The target is FliS from Syntrophobacteraceae, a flagellar export chaperone. Its binding site is mostly helical and combines hydrophobic side chains with several charged ones.

Target sequence: MTAYAVSACQEHDASTAEFLNLIVRCYDALIRDFQDAKQAHADGRENVLMDRVRHAQDILTELLIGLDYERGGEIAANLGRIYNYMLRELIALRAAKAQETLERMIRMAADLREAWVHVADAA

The starting design is a 73-residue minibinder: MAKETLEEARERLRRRLRERGFSSEKAERFIDGLEELVRKAQRLAGVGSEEEAVDAFVSLGQIILERYDASRQ

The predicted pose of the binder on its target:
Amino acid sequence: MTAYAVSACQEHDASTAEFLNLIVRCYDALIRDFQDAKQAHADGRENVLMDRVRHAQDILTELLIGLDYERGGEIAANLGRIYNYMLRELIALRAAKAQETLERMIRMAADLREAWVHVADAA
Amino acid sequence: MAKETLEEARERLRRRLRERGFSSEKAERFIDGLEELVRKAQRLAGVGSEEEAVDAFVSLGQIILERYDASRQ
């Protein structure tokens, strides 16, 4: 998946429900990457770990690019802070803390995903 | 200065959703979900006042409604 794939889909004539579901799918992919990275780290598969981390970074970058700071106000600022925090944690990821860090990232992403799902289901 | 409360912002959004044909049940779920997202985002970001939560709720609601309206053109 290229860095622009999610953004391009979000920009075209998608219904509100399609737009919100695309966001939920981005979160699904992000969580899957964190889970796969956790498993790869546990298995000693460093190449797989770094590949999943890199893919997660791409997803977070796309989510950041998609934020509308002019119109989104405080929600865009808060989501931006969260995505940037996750990016910084992935960039600084160390083997000794990988399990703990990835578990925390999964919990944060799942928490936000739950709220997005509720919004998407009602749209 | 007194600003719009979250209750007032919720009621205003409820009216706008009903005008667009949302059932009362769907409108309430949307409003509750939007507030949930705003509150979770504040908690995870580690910052946020009540005034900022109201601003976030209004801003996100407006973005989604505008997208909803545009998709019906």

The binder meets FliS mainly through its second and third helices. All structures and binding effects here are computed rather than measured, so they may be mistaken.

## Histidine at 52

The first variant has histidine in place of Glu52, in the binder's third helix. The glutamate rests against the target's Glu74, putting negative charges close together. Relative to the starting design, the mutation is predicted to improve binding.

His52 still lies against Glu74, but histidine is mostly neutral, so it probably keeps the contact while relieving the repulsion. It is carried forward.

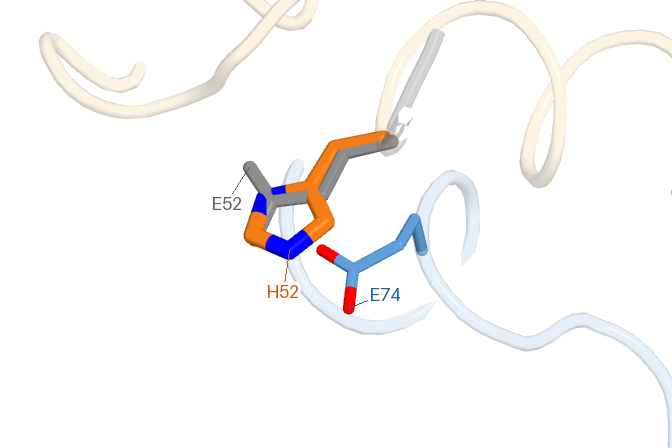
Histidine in place of Glu52 beside target Glu74, with the old side chain gray, the new one orange and the target blue. In every panel, a dashed line is a polar contact in that particular model; the description keeps to bonds found in a majority of the models.

## Leucine at 30, isoleucine at 34

Next come leucine in place of Phe30 and isoleucine in place of Leu34, both in the second helix. Phe30 sits against the target's Val119 and Ala122, while Leu34 only grazes Val119. With these mutations, the complex is predicted to form more readily than with the best design so far.

Leu30 keeps the phenylalanine's partners and also reaches target Ala123, and Ile34 settles onto Val119. These aliphatic shapes may fit the small hydrophobic residues better, though neither mutation can be credited alone. Both are kept alongside His52.

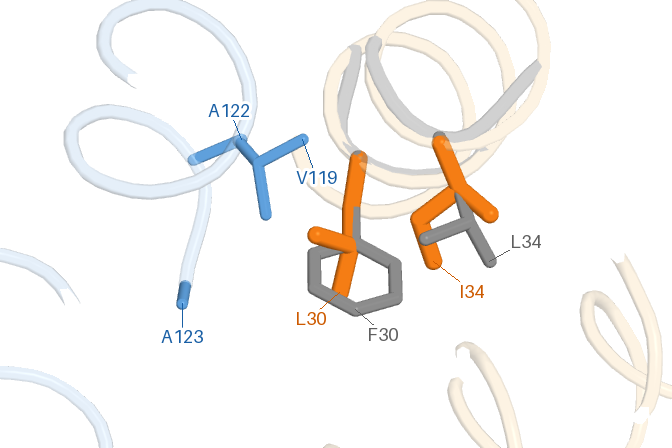
Leucine in place of Phe30 and isoleucine in place of Leu34, with target Val119, Ala122 and Ala123.

## Alanine at 71

This variant puts alanine in place of Ser71, which touches the target's Ser15 from the end of the third helix. There is reason to expect binding about as strong as that of the best design so far.

Ala71 has no stable partner, and binder Ile34 loses its contact with target Val119. The serine's contact probably contributes little. The mutation is not kept.

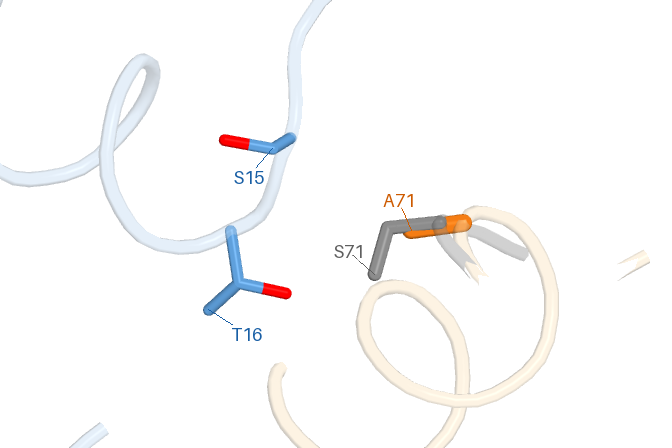
Alanine in place of Ser71, with target Ser15 and Thr16.

## Phenylalanine at 33

Here the second helix has phenylalanine in place of Gly33, which just brushes the target's Ala115, His118 and Val119. Carrying it, the binder is predicted to attach less firmly than the best design so far.

The ring contacts target His118, Val119 and Ala122, and binder Leu37 gains Val119. However, binder Lys26 loses Ala122 and Leu30 loses Val119. A bulky group where the helices pass closely seems to disturb its neighbours' fit, so Gly33 stays.

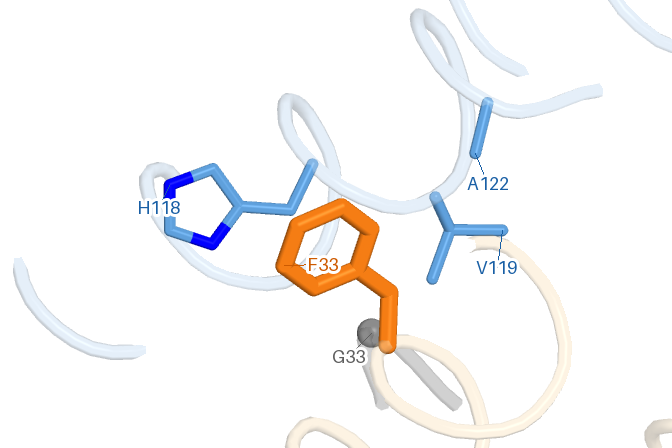
Phenylalanine in place of Gly33, with target His118, Val119 and Ala122.

## Lysine at 37

The mutation is lysine in place of Leu37, a second-helix residue nestled against the target's Ala115 and Trp116. It is predicted to render the binder far less potent at binding than the best design so far.

No reliable bound arrangement emerges, so the new contacts are unknown. The likely problem is the cost of burying a charge on a hydrophobic patch. Leu37 stays.

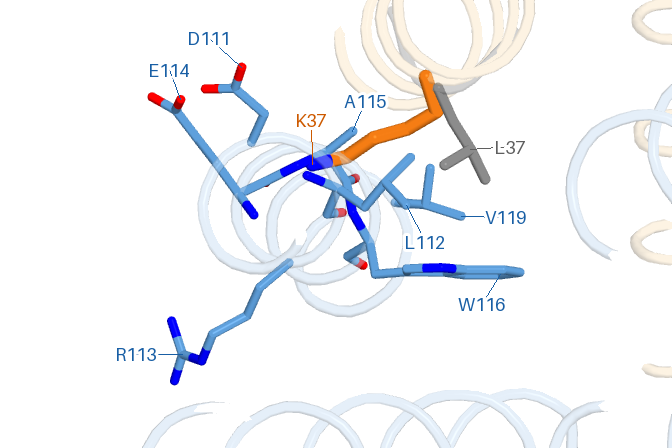
Lysine in place of Leu37, overlaid on the earlier design's pose, with target residues including Leu112, Ala115 and Trp116.

## Aspartate at 66

In the third helix, aspartate goes in place of Glu66, which forms a salt bridge with the target's Arg71. Relative to the best design so far, this does essentially nothing to predicted binding.

Asp66 makes the same salt bridge, suggesting that the flexible arginine accommodates either length of acid. The design keeps Glu66.

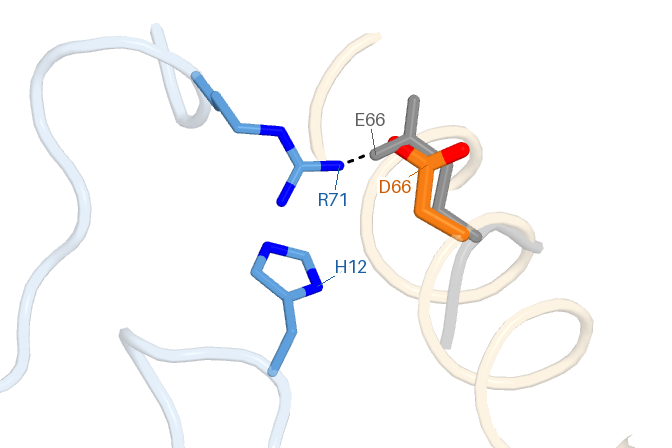
Aspartate in place of Glu66, with target His12 and Arg71.

## Arginine at 26, leucine at 67

This variant combines arginine in place of Lys26 with leucine in place of Arg67. Lys26, in the second helix, touches target Ala122, and Arg67, in the third, lies against target Thr16 and Phe19. The complex is expected to form about as readily as with the best design so far.

Arg26 hydrogen-bonds to the target backbone at Ala122 and Ala123. Leu67 retains the old partners and hydrogen-bonds to Thr16 through its backbone, while binder Ile34 slips off target Val119. Position 67 may rely more on its hydrocarbon portion than on charge. Neither mutation is kept.

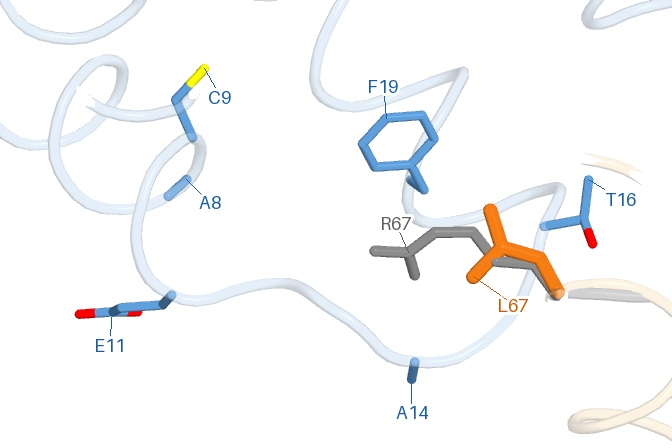
Leucine in place of Arg67, with target residues including Thr16 and Phe19.

## Glycine at 41

Now glycine goes in place of Ala41, in the second helix. The alanine makes only light contact with the target's Ile75, Asn78, Leu79, Ile82 and Leu112. There is reason to expect much weaker binding than for the best design so far.

Gly41 still skims Asn78, Ile82 and Leu112 but no longer reaches Ile75 or Leu79. Such faint contacts hardly explain so large an effect. Removing the methyl group may leave a cavity, and glycine may also destabilize the helix. Ala41 stays.

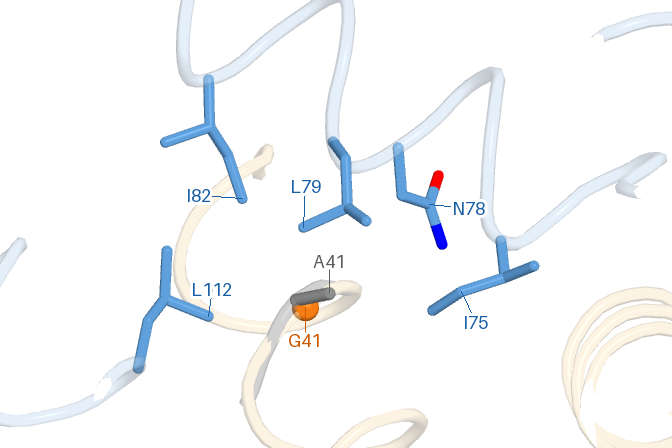
Glycine in place of Ala41, with target Ile75, Asn78, Leu79, Ile82 and Leu112.

## Valine at 37, arginine at 40

The second helix takes valine in place of Leu37 and arginine in place of Lys40. Leu37 contacts target Ala115 and Trp116. Lys40 lies along target Asp111, hydrogen-bonds to its backbone and forms a salt bridge with Glu114. The variant is predicted to attach about as firmly as the best design so far.

Val37 keeps the leucine's partners, consistent with a need for hydrophobic character there. Arg40 adds a salt bridge to Asp111 and contact with Ala115. Elsewhere, binder Leu60 reaches target Trp116, and binder Arg67 bonds to the backbone of target Glu11. The additions bring no evident net benefit, and the pair is set aside.

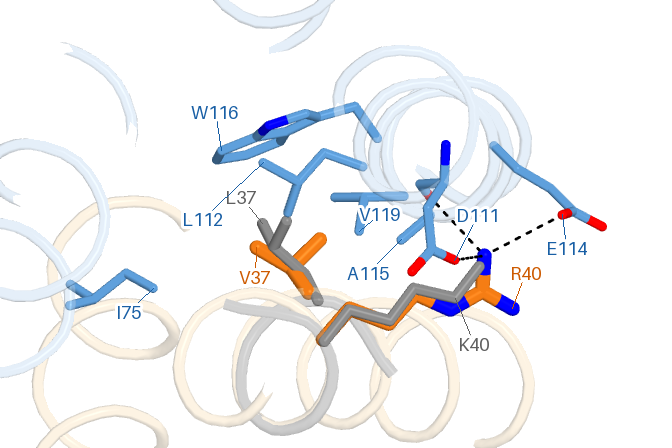
Valine in place of Leu37 and arginine in place of Lys40, with target residues including Asp111, Glu114, Ala115 and Trp116.

## Arginines at 26 and 40

This variant has arginine in place of both Lys26, which touches target Ala122, and Lys40, which engages target Asp111 and Glu114. The modelled binder is about as potent at binding as the best design so far.

Arg26 again bonds to the target backbone at Ala122 and Ala123, and Arg40 pairs with both acids. Lysine probably already supplies the charge that this acidic patch favors. Both lysines remain.

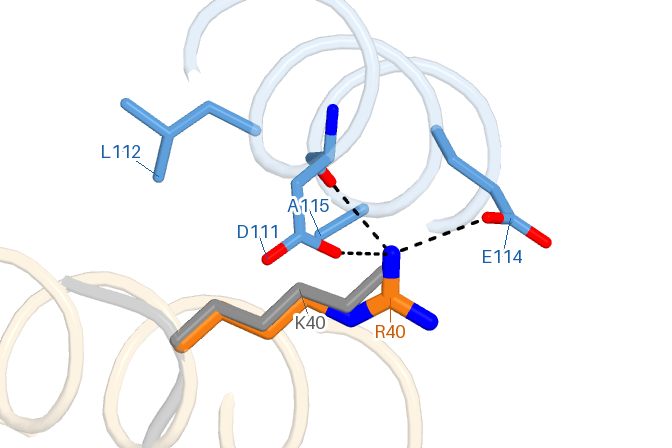
Arginine in place of Lys40, with target Asp111, Leu112, Glu114 and Ala115.

## Glutamine at 36, methionine at 45

The mutations are glutamine in place of Glu36 and methionine in place of Ala45, both in the second helix. Glu36 touches target Ala115 and hydrogen-bonds to His118, while sitting near the like-charged Glu114. Ala45 rests on target Asn78 and Arg81. Relative to the best design so far, the pair greatly reduces predicted binding.

Gln36 only grazes Ala115 and His118, and Met45 contacts target Arg81 and Ile82. Binder Lys40 gains Ala115 but loses its hydrogen bond to target Asp111, and binder Lys26 and Ile34 lose their packing. Methionine may lift the helix, or the lost His118 bond may outweigh the relieved repulsion; this variant cannot separate the two. Neither mutation is kept.

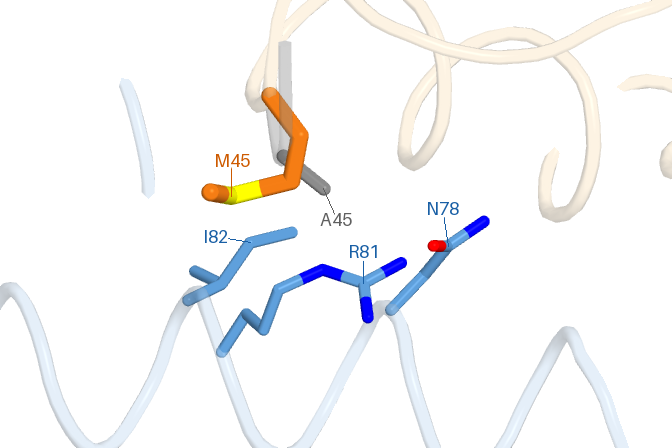
Methionine in place of Ala45, with target Asn78, Arg81 and Ile82.

## Glycine at 26

Here glycine goes in place of Lys26, removing the second-helix side chain that leans on target Ala122. The complex is predicted to form about as readily as with the best design so far.

Gly26 makes no lasting contact, binder Ile34 leaves target Val119, and binder Arg67 gains a hydrogen bond to the backbone of target Glu11. Together with the arginine variants, this suggests that position 26 is peripheral. Lys26 is retained.

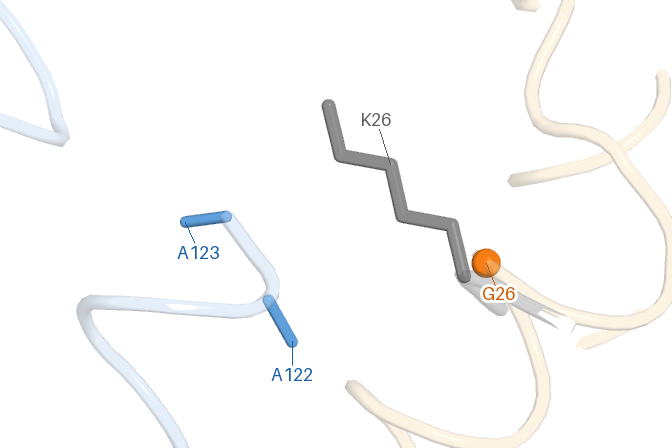
Glycine in place of Lys26, with target Ala122 and Ala123.

## Glutamate at 30, tryptophan at 66

This variant puts glutamate in place of Leu30 and tryptophan in place of Glu66. Leu30 covers target Val119, Ala122 and Ala123 from the second helix, while Glu66 pairs with target Arg71 from the third. Binding is expected to be far weaker than for the best design so far.

The binder cannot be placed on the target with confidence. Charge on a hydrophobic patch and the loss of a salt bridge are both plausible causes, but their shares are unknown. Both mutations are dropped.

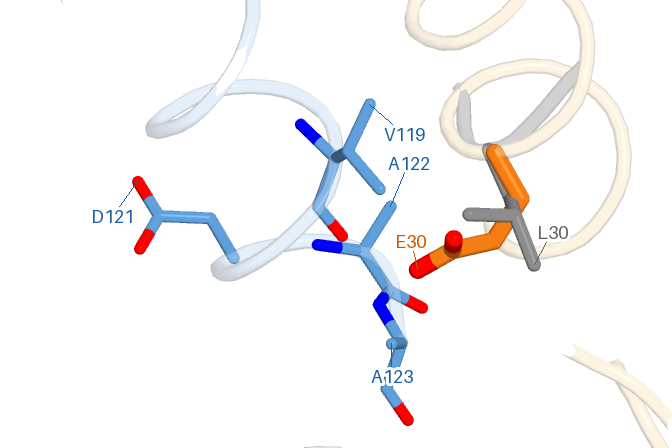
Glutamate in place of Leu30, overlaid on the earlier design's pose, with target Val119, Asp121, Ala122 and Ala123.

## Serine at 41, valine at 68

Next are serine in place of Ala41 and valine in place of Tyr68. Ala41 lightly touches the target around Asn78, and Tyr68, in the third helix, hydrogen-bonds through its backbone to target Thr16. Carrying both, the binder is expected to attach about as firmly as the best design so far.

Ser41 sits against Asn78 and hydrogen-bonds to it. Unlike glycine, it retains a small side chain, which may be what this spot needs. Val68 preserves the backbone bond, which needs no particular side chain, while binder Ile34 loses target Val119. The pair is not adopted.

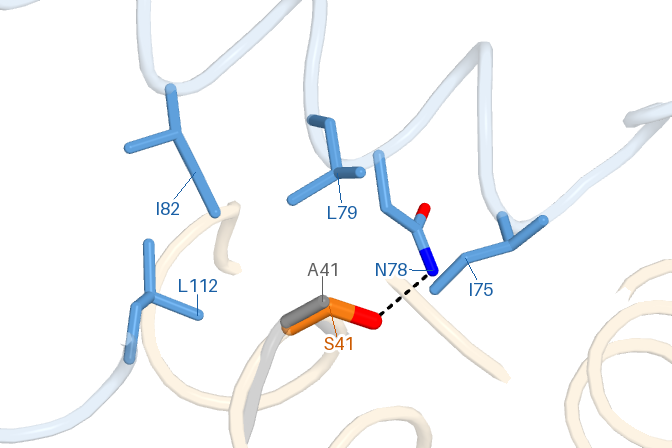
Serine in place of Ala41, with target Ile75, Asn78, Leu79, Ile82 and Leu112.

## Alanine at 33

The mutation is alanine in place of Gly33, where the second helix skims target Ala115, His118 and Val119. It is predicted to leave the binder about as potent at binding as the best design so far.

Ala33 contacts His118 and Val119, and binder Leu37 gains Val119. In exchange, binder Leu30 and Ile34 lose Val119, and Lys26 loses target Ala122. There seems to be room for a methyl group, though less for a phenyl ring. Gly33 remains.

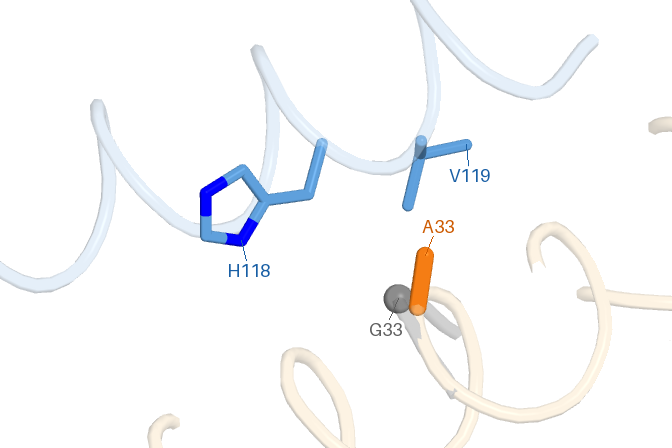
Alanine in place of Gly33, with target His118 and Val119.

## Glycine at 41, arginine at 64

This variant pairs glycine in place of Ala41 with arginine in place of Ile64. Ala41 faces the target around Asn78 and Ile82, and Ile64, in the third helix, brushes target Thr16 and Val119. Relative to the best design so far, predicted binding falls sharply.

No dependable model of the complex results. Gly41 alone already causes a large predicted loss, so the effect of Arg64 cannot be judged. Neither is kept.

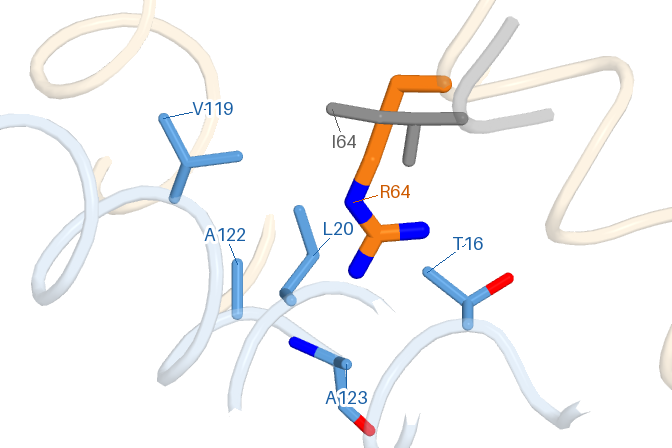
Arginine in place of Ile64, overlaid on the earlier design's pose, with target residues including Thr16, Leu20 and Val119.

## The best design and what FliS favors

The best design overall comes from the second variant and carries His52, Leu30 and Ile34. It is predicted to bind far better than the starting design, with a confidently modelled interface.

Final sequence: MAKETLEEARERLRRRLRERGFSSEKAERLIDGIEELVRKAQRLAGVGSEEHAVDAFVSLGQIILERYDASRQ

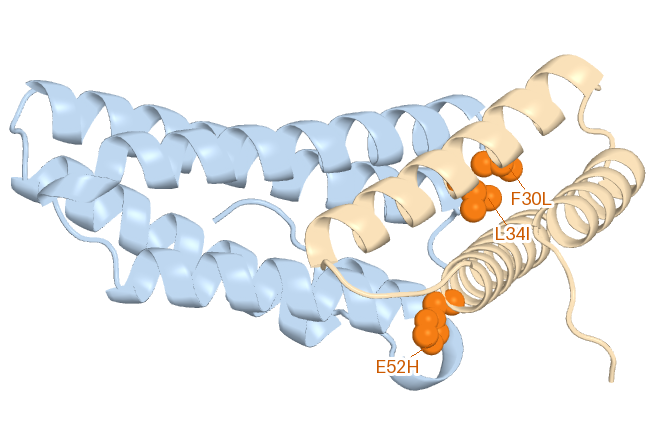
The whole final complex, with the target pale blue, the binder pale orange and the side chains that differ from the start as orange spheres.

The predictions favor aliphatic side chains at binder positions 30, 34 and 37, facing the target helix from Ala115 to Ala123. Binder Leu44, Ala56 and Leu60 extend that hydrophobic contact, although no variant tests them. Close approaches suit small residues: glycine or alanine at 33, and alanine or serine at 41.

Among the polar contacts, the predictions favor histidine over glutamate at 52, opposite target Glu74. They accept lysine or arginine at 40, facing target Asp111 and Glu114, and either acid at 66, facing target Arg71. Binder positions 26, 67, 68 and 71 tolerate the replacements tried.

They argue against lysine at 37, a bulky ring at 33 and glycine at 41. Gln36 with Met45, and Glu30 with Trp66, are also combinations to avoid, though the responsible mutation in each pair is unresolved.